Client: An exposed phenylalanine lies on a strand beside a helix rich in alanine, and together they shape the site on this target, a DUF1902 domain-containing protein from Burkholderiales.

The target sequence is: MYRFIRTATVKNAAQIPSALAFAAQVTAHLNKSYAMNMQFGVEQFGSPRIHWYFDADSLDKMQQINEKLMADRDYGGLLEKYRDVWVDGATHDTVVRLA

The starting nanobody is: EVQLLESGGGLVQPGGSLRLSCAASGFSSGIVILSWVRQAPGKGPEWVSGIVVQFGYPYYADSVQGRFTISRDNSKNTLYLQMNSLRAEDTAVYYCARREIPYKDSSNDDGRTYSRGQGTLVTVSS

Modelled complex:
């Protein structure tokens, strides 16, 4: 079992409602389209970061989802609509093998 | 339906403090942001502070950072704004506002997800 984690930083206070709108919409889209159990949370204290995470049985399954996302126009549209919300270069992806 | 009722405004000297309250009723299946917005005489609305209800996450405009504190009493569905170190430029009608962000897809913002109260007047003067 593997966990994918994405962390992104919101540019400033004015962008927080838009960041939450994106987080809610993209999470709902991915769960509906790919039967993922994705969740997200807001980092408490410090920089305004949002974390997304979901679990998959294998790295191959994660790669299969990624290939589908590259062709997903609704996902691409969400990324484009909210592209100015995030600090450039501050998005991090991590994959952890669960015990 | 959503109901927002502000109170706690009044006359205060510069450097003084006031605490505003907003009785906020109504529930949502989505993310709820409660906010304070102010409008000085002859000026447009200015966002002051917000709190993301589900996460307890407060955030502020630069002009009030460090002087104002937004908070919420979960048991009373009441939003607060503690205003310290008040200045003449803080004089305004202060409004409580509520915005809903649904978890479902579609970025429809039909205006029914935003509500504002009638406001409470804060005057900072000698």
């Amino acid at each position: 079992m593997y966990r994918f984690i994405r962390t992104a930083t919101v540019k400033n206070a004015a962008q927080i409602p838009s960041a939450l709108a994106f987080a809610a919409q993209v999470t709902a889209h991915l769960n509906k389209s790919y039967a993922m159990n994705m969740q997200f949370g807001v980092e408490q204290f410090g920089s305004p970061r949002i974390h997304w995470y979901f679990d998959a049985d294998s790295l191959d399954k994660m790669q299969q989802i990624n290939e589908k996302l590259m062709a997903d126009r609704d996902y691409g549209g969400l990324l484009e609509k909210y592209r100015d919300v995030w600090v450039d270069g501050a998005t991090h992806d991590t994959v952890v093998r669960l015990a | 339906e959503v109901q927002l009722l502000e109170s706690g405004g009044g006359l205060v000297q510069p450097g003084g403090s006031l605490r505003l309250s907003c009785a906020a009723s109504g529930f949502s299946s989505g993310i709820v942001i409660l906010s304070w917005v102010r409008q000085a005489p002859g000026k447009g609305p200015e966002w002051v502070s917000g709190i993301v209800v589900q996460f307890g996450y407060p955030y502020y405009a630069d002009s009030v950072q460090g002087r104002f504190t937004i908070s919420r009493d979960n048991s009373k569905n009441t939003l607060y704004l503690q205003m310290n170190s008040l200045r003449a430029e803080d004089t305004a009608v202060y409004y409580c506002a509520r915005r809903e962000i649904p978890y479902k897809d579609s970025s429809n913002d039909d205006g029914r997800t935003y509500s504002r109260g009638q406001g409470t007047l804060v005057t900072v003067s000698s």

How do they meet?

Consultant: Mostly through nonpolar side chains from the nanobody's CDR loops, which cover the target from Ala13 to Ala24 and reach its strand residues Phe40 and Val42. Numbering is sequential along each chain, with no antibody scheme. Every structure and change in binding here is computed, not measured.

Client: The first mutant has proline in place of Tyr103, isoleucine in place of Lys104 and threonine in place of Ser107, all in CDR3. Tyr103 rests on target Ala24 and Phe40, while the others only graze the surface.

Consultant: The combination is predicted to be damaging. No reliable pose emerges, so the cause is uncertain, though proline may remove packing and bend the loop.

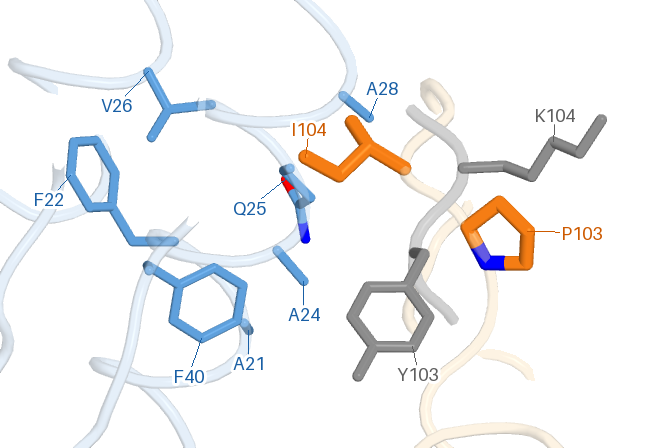
Isoleucine in place of Lys104 and proline in place of Tyr103, overlaid on the earlier pose near target Ala24, Ala28 and Phe40, with old side chains gray, new ones orange and target residues blue. Dashes in these pictures mark polar contacts in a single prediction; some don't hold up in repeat predictions, and the text doesn't count them.

Client: What about tryptophan in place of Tyr59, with leucine in place of Tyr103? Tyr59, in CDR2, covers target Ala13, Ile16 and Pro17.

Consultant: Predicted affinity is lower than for the start, with no dependable placement. Tryptophan may be too bulky there, but either swap could be responsible.

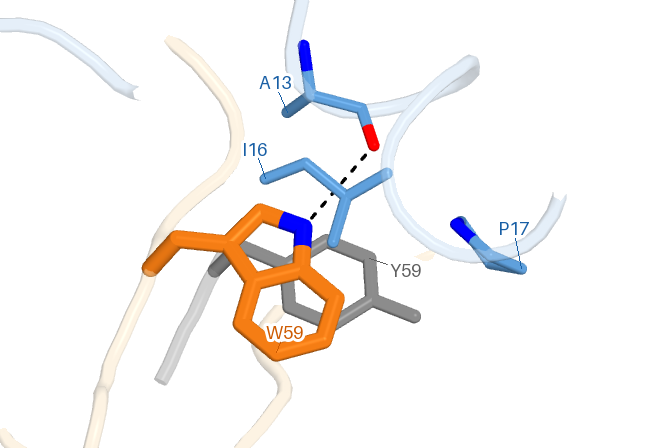
Tryptophan in place of Tyr59, beside target Ala13, Ile16 and Pro17.

Client: And phenylalanine in place of Tyr103, alone?

Consultant: That is predicted to be tolerated, scoring about level with the start, which remains the running best. The ring keeps target Phe40 but leaves Ala24, and contacts shift elsewhere. The hydroxyl therefore seems dispensable.

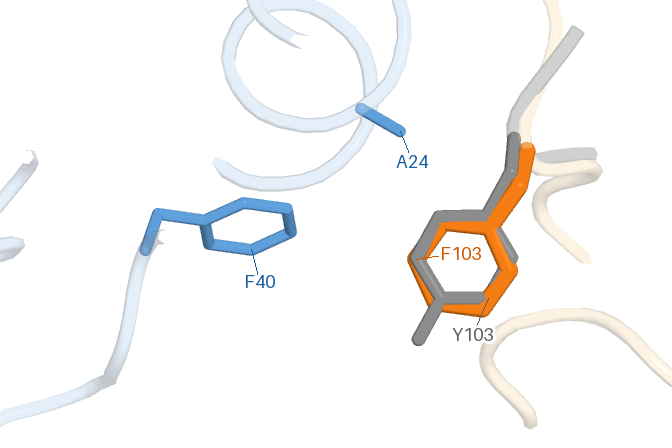
Phenylalanine in place of Tyr103, beside target Ala24 and Phe40.

Client: Next is valine in place of Ile31 and glutamine in place of Ile101. Ile31, in CDR1, touches target Leu20 and Phe40; Ile101, in CDR3, touches target Pro17, Leu20 and Ala21.

Consultant: This scores below the start, and its pose is unresolved. A shorter side chain and a polar amide could each cover this greasy patch less well.

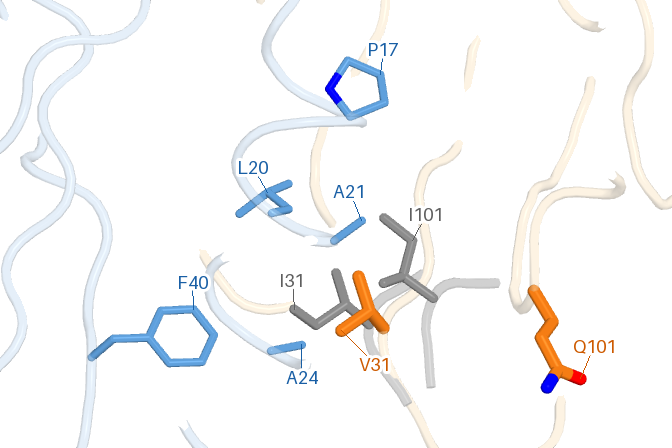
Glutamine in place of Ile101 and valine in place of Ile31, overlaid on the earlier pose near target Pro17, Leu20 and Phe40.

Client: Suppose CDR3 takes proline in place of Asp105, isoleucine in place of Ser107 and aspartate in place of Asn108. Asp105 brushes target Ala28, Ser107 brushes target Gln25 and Lys81, and Asn108 has no lasting contact.

Consultant: These swaps are predicted to strengthen binding, and the mutant becomes the running best. Pro105 lies against target Ala24 and Gln25, while Ile107 reaches target His29, Asp74 and Leu78. The backbones of binder Ser106 and Ile107 hydrogen-bond to target Gln25, which Asp108 only skims. Binder Tyr103 loses target Phe40. Added packing and a stiffer loop probably outweigh that loss, though no single swap can take the credit.

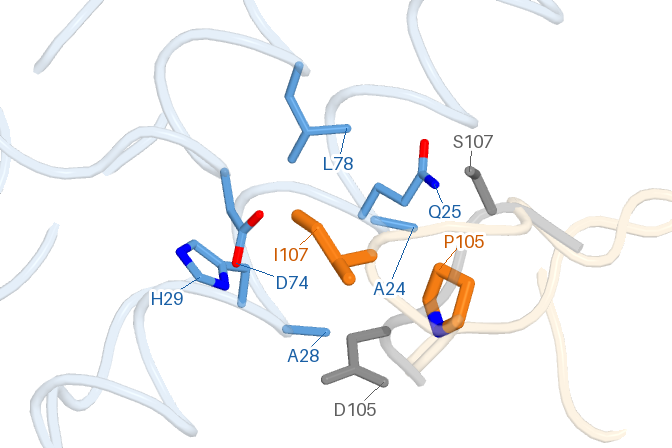
Isoleucine in place of Ser107 and proline in place of Asp105, with the old binder overlaid on the new pose, near target Gln25, His29 and Leu78.

Client: In CDR2, how about tyrosine in place of Val52 and isoleucine in place of Phe55? Val52 meets target Leu20; Phe55 lies on target Val42, and its backbone hydrogen-bonds to target Gln44.

Consultant: The modelled interaction gets much weaker, with no trustworthy pose. Tyrosine may crowd a space suited to valine, and isoleucine may not replace the ring's broad face.

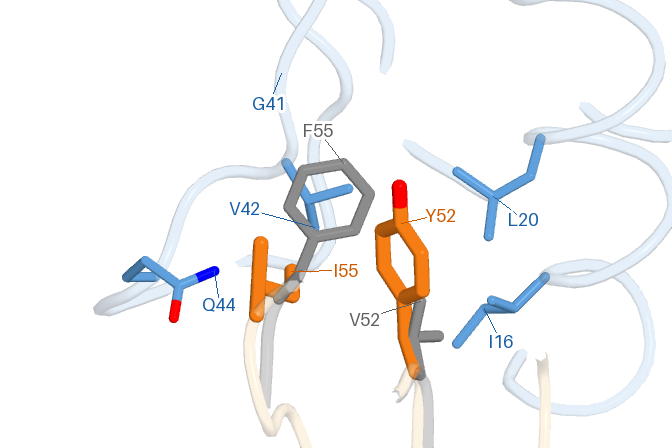
Tyrosine in place of Val52 and isoleucine in place of Phe55, overlaid on the earlier pose near target Leu20, Val42 and Gln44.

Client: What of histidine in place of Tyr57 and phenylalanine in place of Pro105? Tyr57 now touches target Pro48, and Pro105 target Ala24 and Gln25.

Consultant: It scores far below the running best and cannot be placed reliably. A large ring may not fit where proline hugs the helix, and histidine offers less nonpolar surface than tyrosine.

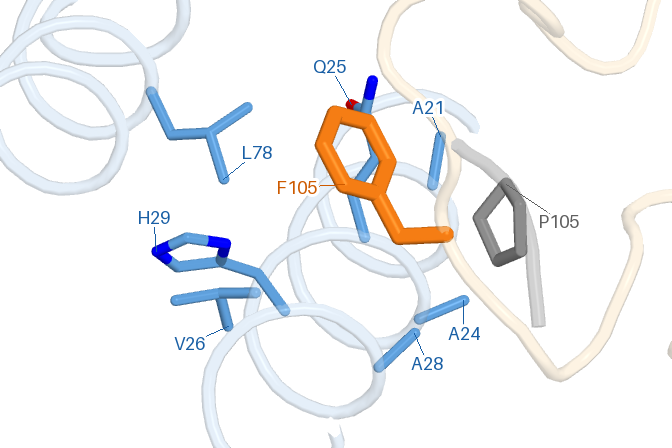
Phenylalanine in place of Pro105, overlaid on the earlier pose near target Ala24, Gln25 and Ala28.

Client: And just isoleucine in place of Tyr59, which currently rests on target Ala13 and Ile16?

Consultant: Predicted affinity is far lower. The new contacts are unknown, but hydrophobicity alone seems insufficient here; the ring's reach or flat shape may matter.

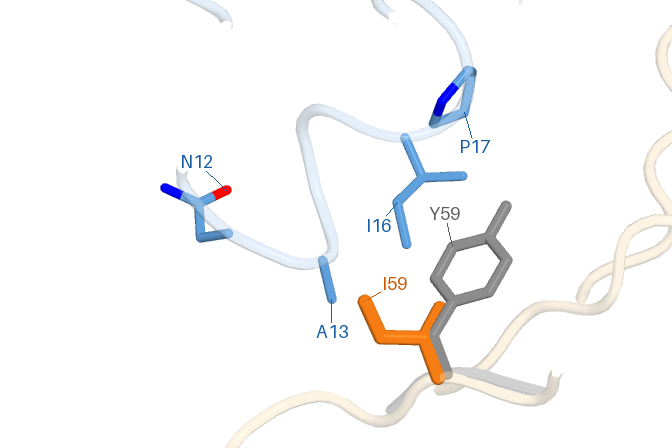
Isoleucine in place of Tyr59, overlaid on the earlier pose near target Ala13 and Ile16.

Client: What does leucine in place of Ile101 do, over target Pro17, Leu20 and Ala21?

Consultant: It is predicted to be severely damaging, and no convincing pose results. Since the two are isomers, the branch point probably matters, either for fitting the helix or for shaping the loop.

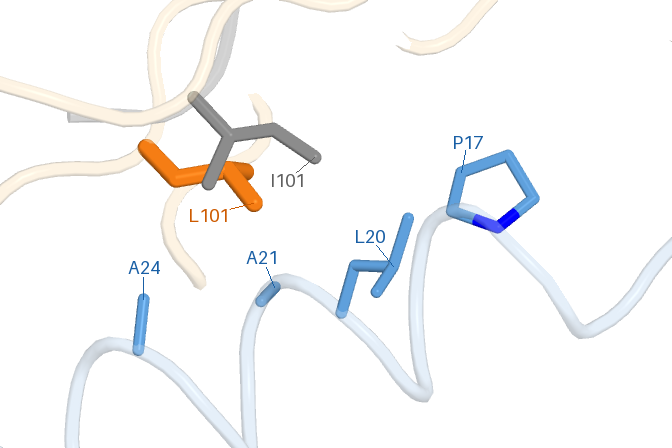
Leucine in place of Ile101, beside target Pro17, Leu20 and Ala21.

Client: Now valine in place of Tyr59, asparagine in place of Pro105 and leucine in place of Arg112. The first two sit as before; Arg112 hydrogen-bonds to target Ser18 and leans on target Ala21.

Consultant: Together they are predicted to weaken binding greatly. Each removes a feature used at the interface, but without a settled pose their shares cannot be separated.

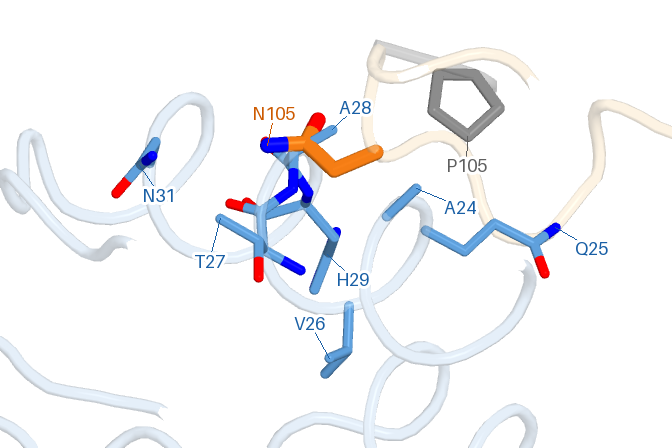
Asparagine in place of Pro105, overlaid on the earlier pose near target Ala24, Gln25 and Ala28.

Client: How about phenylalanine in place of Lys104, which merely grazes target Ala28?

Consultant: This scores far below the running best, with no clear pose. So slight an original contact does not explain the drop.

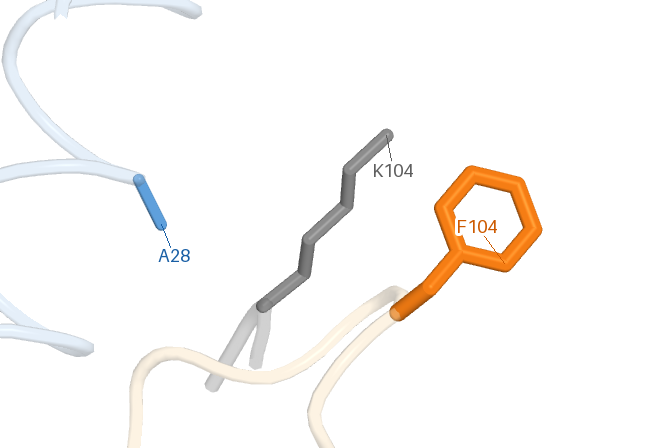
Phenylalanine in place of Lys104, overlaid on the earlier pose near target Ala28.

Client: Consider tyrosine in place of Phe55, valine in place of Tyr59 and serine in place of Asp110. The rings lie on target Val42 and Ile16, respectively. Asp110 meets target Ala21 and Gln25 and hydrogen-bonds to target Tyr82.

Consultant: The modelled interaction gets weaker, and the nanobody sits differently. Tyr55 moves to target Ala24, Thr27 and Phe40 and hydrogen-bonds to the backbone of target Ala28. Val59 finds target Leu20 and Val42, while Ser110 has no stable partner. These contacts apparently do not repay the ones given up.

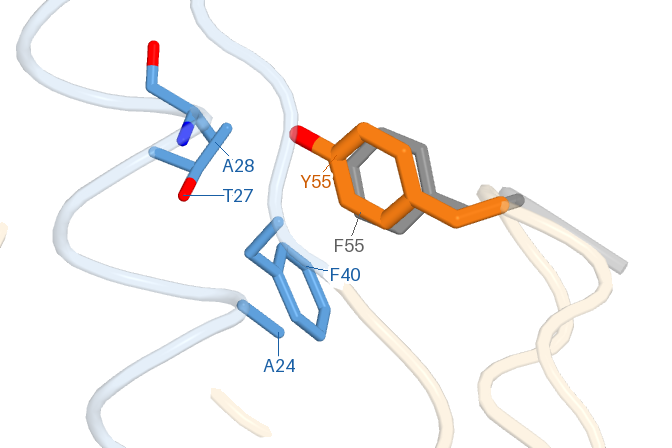
Tyrosine in place of Phe55, with the old binder overlaid on the new pose, near target Ala24, Thr27, Ala28 and Phe40.

Client: Back beside target Ala28, what about isoleucine in place of Lys104 by itself?

Consultant: Predicted affinity is much lower, and the placement is uncertain. As with phenylalanine, a hydrophobic residue may disturb a probably exposed part of the loop.

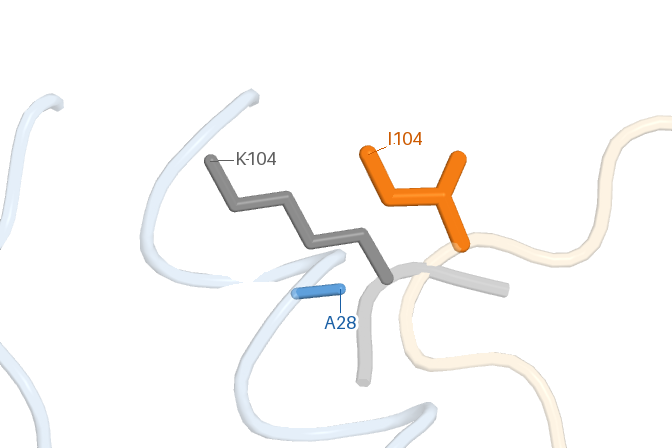
Isoleucine in place of Lys104, beside target Ala28.

Client: And that same swap with arginine in place of Asp108, which skims target Gln25?

Consultant: The pair also scores far below the running best, without a credible pose. Isoleucine alone does as much, so this says little about arginine.

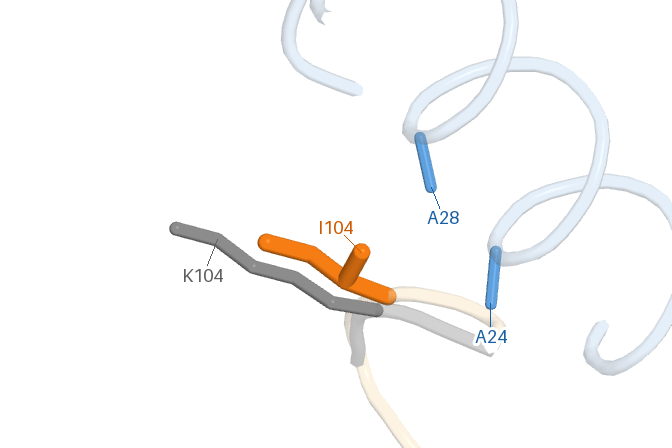
Isoleucine in place of Lys104, overlaid on the earlier pose near target Ala24 and Ala28.

Client: Next comes isoleucine in place of Tyr103 and asparagine in place of Arg112. Tyr103 now only brushes target Ala24 and Ala28; Arg112 holds target Ser18 and Ala21.

Consultant: This is predicted to weaken binding. Ile103 stays marginal, Asn112 has no steady contact, Pro105 shifts to target Ala28 and His29, and Phe55 loses its hydrogen bond. Asparagine is probably too short to stand in for arginine, though either swap may contribute.

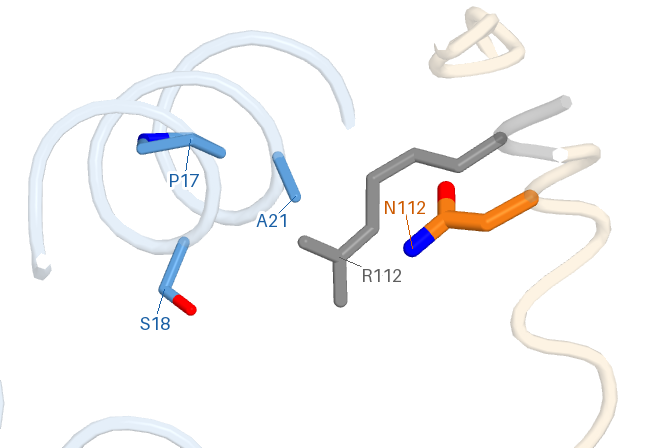
Asparagine in place of Arg112, beside target Pro17, Ser18 and Ala21.

Client: What about glutamate in place of Arg99, which rests on target Pro17, with methionine in place of that same Tyr103?

Consultant: Predicted affinity is far higher, making this the running best. Met103 settles against target Phe40, while Glu99 hardly reaches target Pro17. Flexible methionine may reach the ring more easily from this loop, but the charge reversal could matter too, and neither swap appears alone.

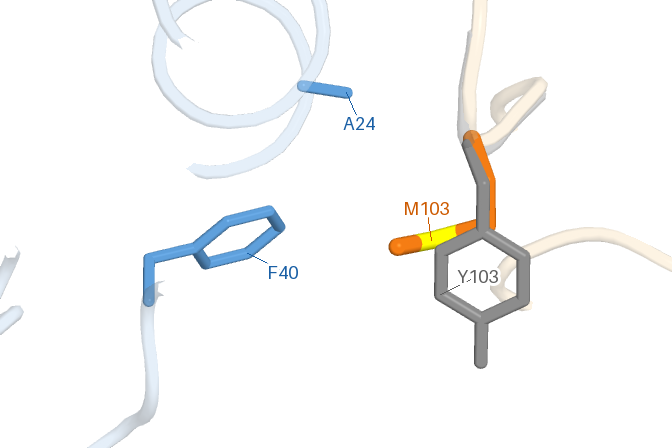
Methionine in place of Tyr103, beside target Ala24 and Phe40.

Client: And aspartate in place of Gly56, a CDR2 residue with no consistent target contact?

Consultant: It is predicted to be advantageous and joins the running best. Asp56 only grazes target Gln44, and binder Tyr57 leaves target Pro48, so contacts do not explain the gain. Replacing glycine may steady the loop.

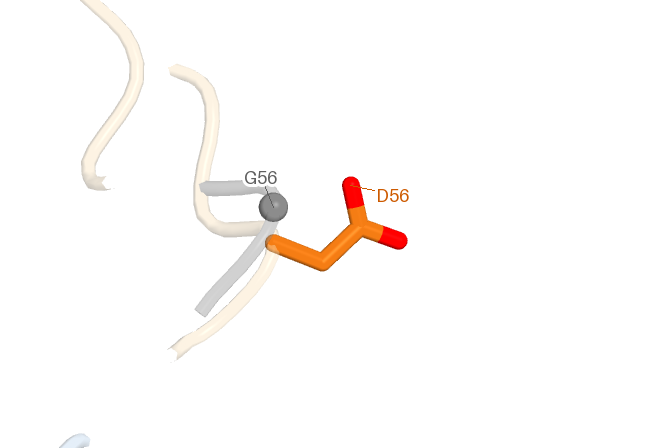
Aspartate in place of Gly56, with no target residue near enough to be drawn.

Client: Suppose we take glycine in place of Asp56, serine in place of Lys104 and glycine in place of Pro105. The first two brush target Gln44 and Ala28, respectively; Pro105 lies on target Ala24 and Gln25.

Consultant: The modelled interaction gets far weaker. Gly56 and Ser104 keep those light contacts, but Gly105 only skims target Gln25, and Ile107 loses its backbone hydrogen bond to it. A looser CDR3 is a plausible cause, alongside the loss of Asp56.

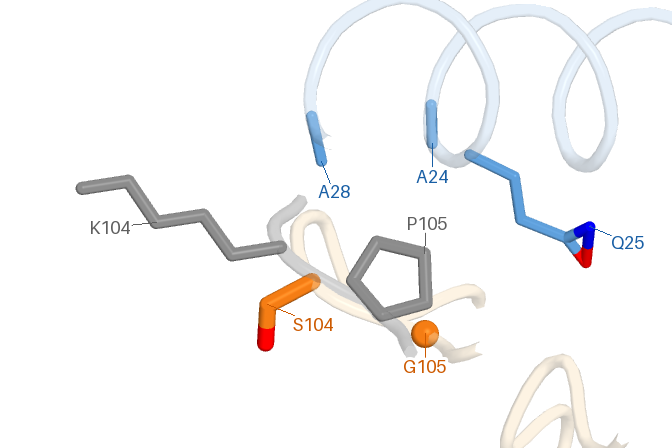
Glycine in place of Pro105 and serine in place of Lys104, beside target Ala24, Gln25 and Ala28.

Client: How about tyrosine in place of Ile33 and tryptophan in place of Asp110? Ile33, in CDR1, touches target Pro17; Asp110 still engages target Ala21, Gln25 and Tyr82.

Consultant: This is predicted to be very damaging. Tyr33 covers target Ile16 and Pro17, but Trp110 keeps only target Gln25. Binder Ile101 loses target Pro17, and binder Ser106 loses its hydrogen bond. The larger rings may push their neighbours out of position.

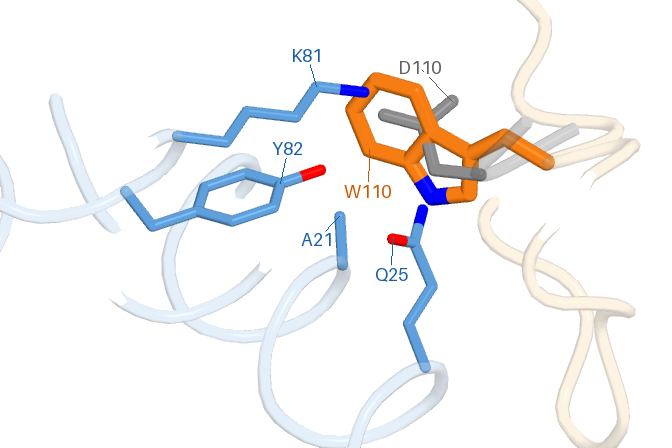
Tryptophan in place of Asp110, beside target Ala21, Gln25, Lys81 and Tyr82.

Client: Which design comes out best overall?

Consultant: The one carrying Asp56, Glu99, Met103, Pro105, Ile107 and Asp108. Its predicted affinity is far higher than the start's, and its interface is modelled with confidence.

Its sequence is: EVQLLESGGGLVQPGGSLRLSCAASGFSSGIVILSWVRQAPGKGPEWVSGIVVQFDYPYYADSVQGRFTISRDNSKNTLYLQMNSLRAEDTAVYYCAREEIPMKPSIDDDGRTYSRGQGTLVTVSS

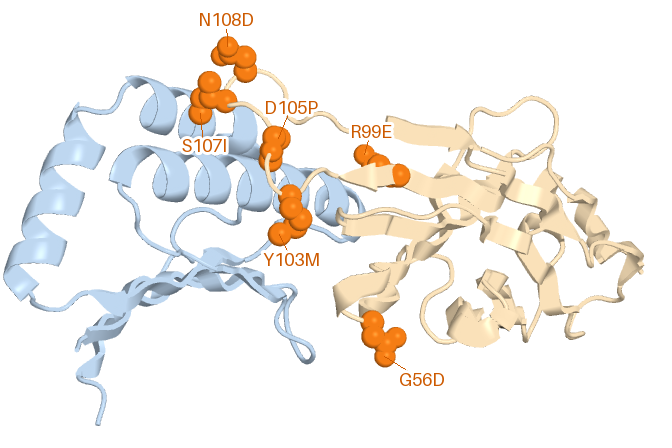
The whole final complex, with the target pale blue, the binder pale orange and side chains that differ from the start as orange spheres.

Client: So what does this target want from a binder?

Consultant: The predictions favor closely fitted nonpolar cover around target Pro17, Leu20 and Phe40. On the binder, that means aliphatic residues at 31, 33 and 52, isoleucine rather than leucine at 101, and methionine at 103, paired with glutamate at 99. They also favor aromatic rings at binder 55, 57 and 59, spanning target Val42, Ile16 and Ala13, with aspartate rather than glycine at 56.

Further along the helix, they favor binder Pro105 and a hydrophobic Ile107, in a loop whose backbone hydrogen-bonds to target Gln25. Binder Asp110 and Arg112 supply polar partners for target Tyr82 and Ser18.

They argue against hydrophobic replacements for binder Lys104, despite its slight contact, and against branched aliphatic residues at 59. On evidence from combined swaps only, they also disfavor replacing Pro105, shortening Arg112, or putting bulky rings at 33, 52 or 110.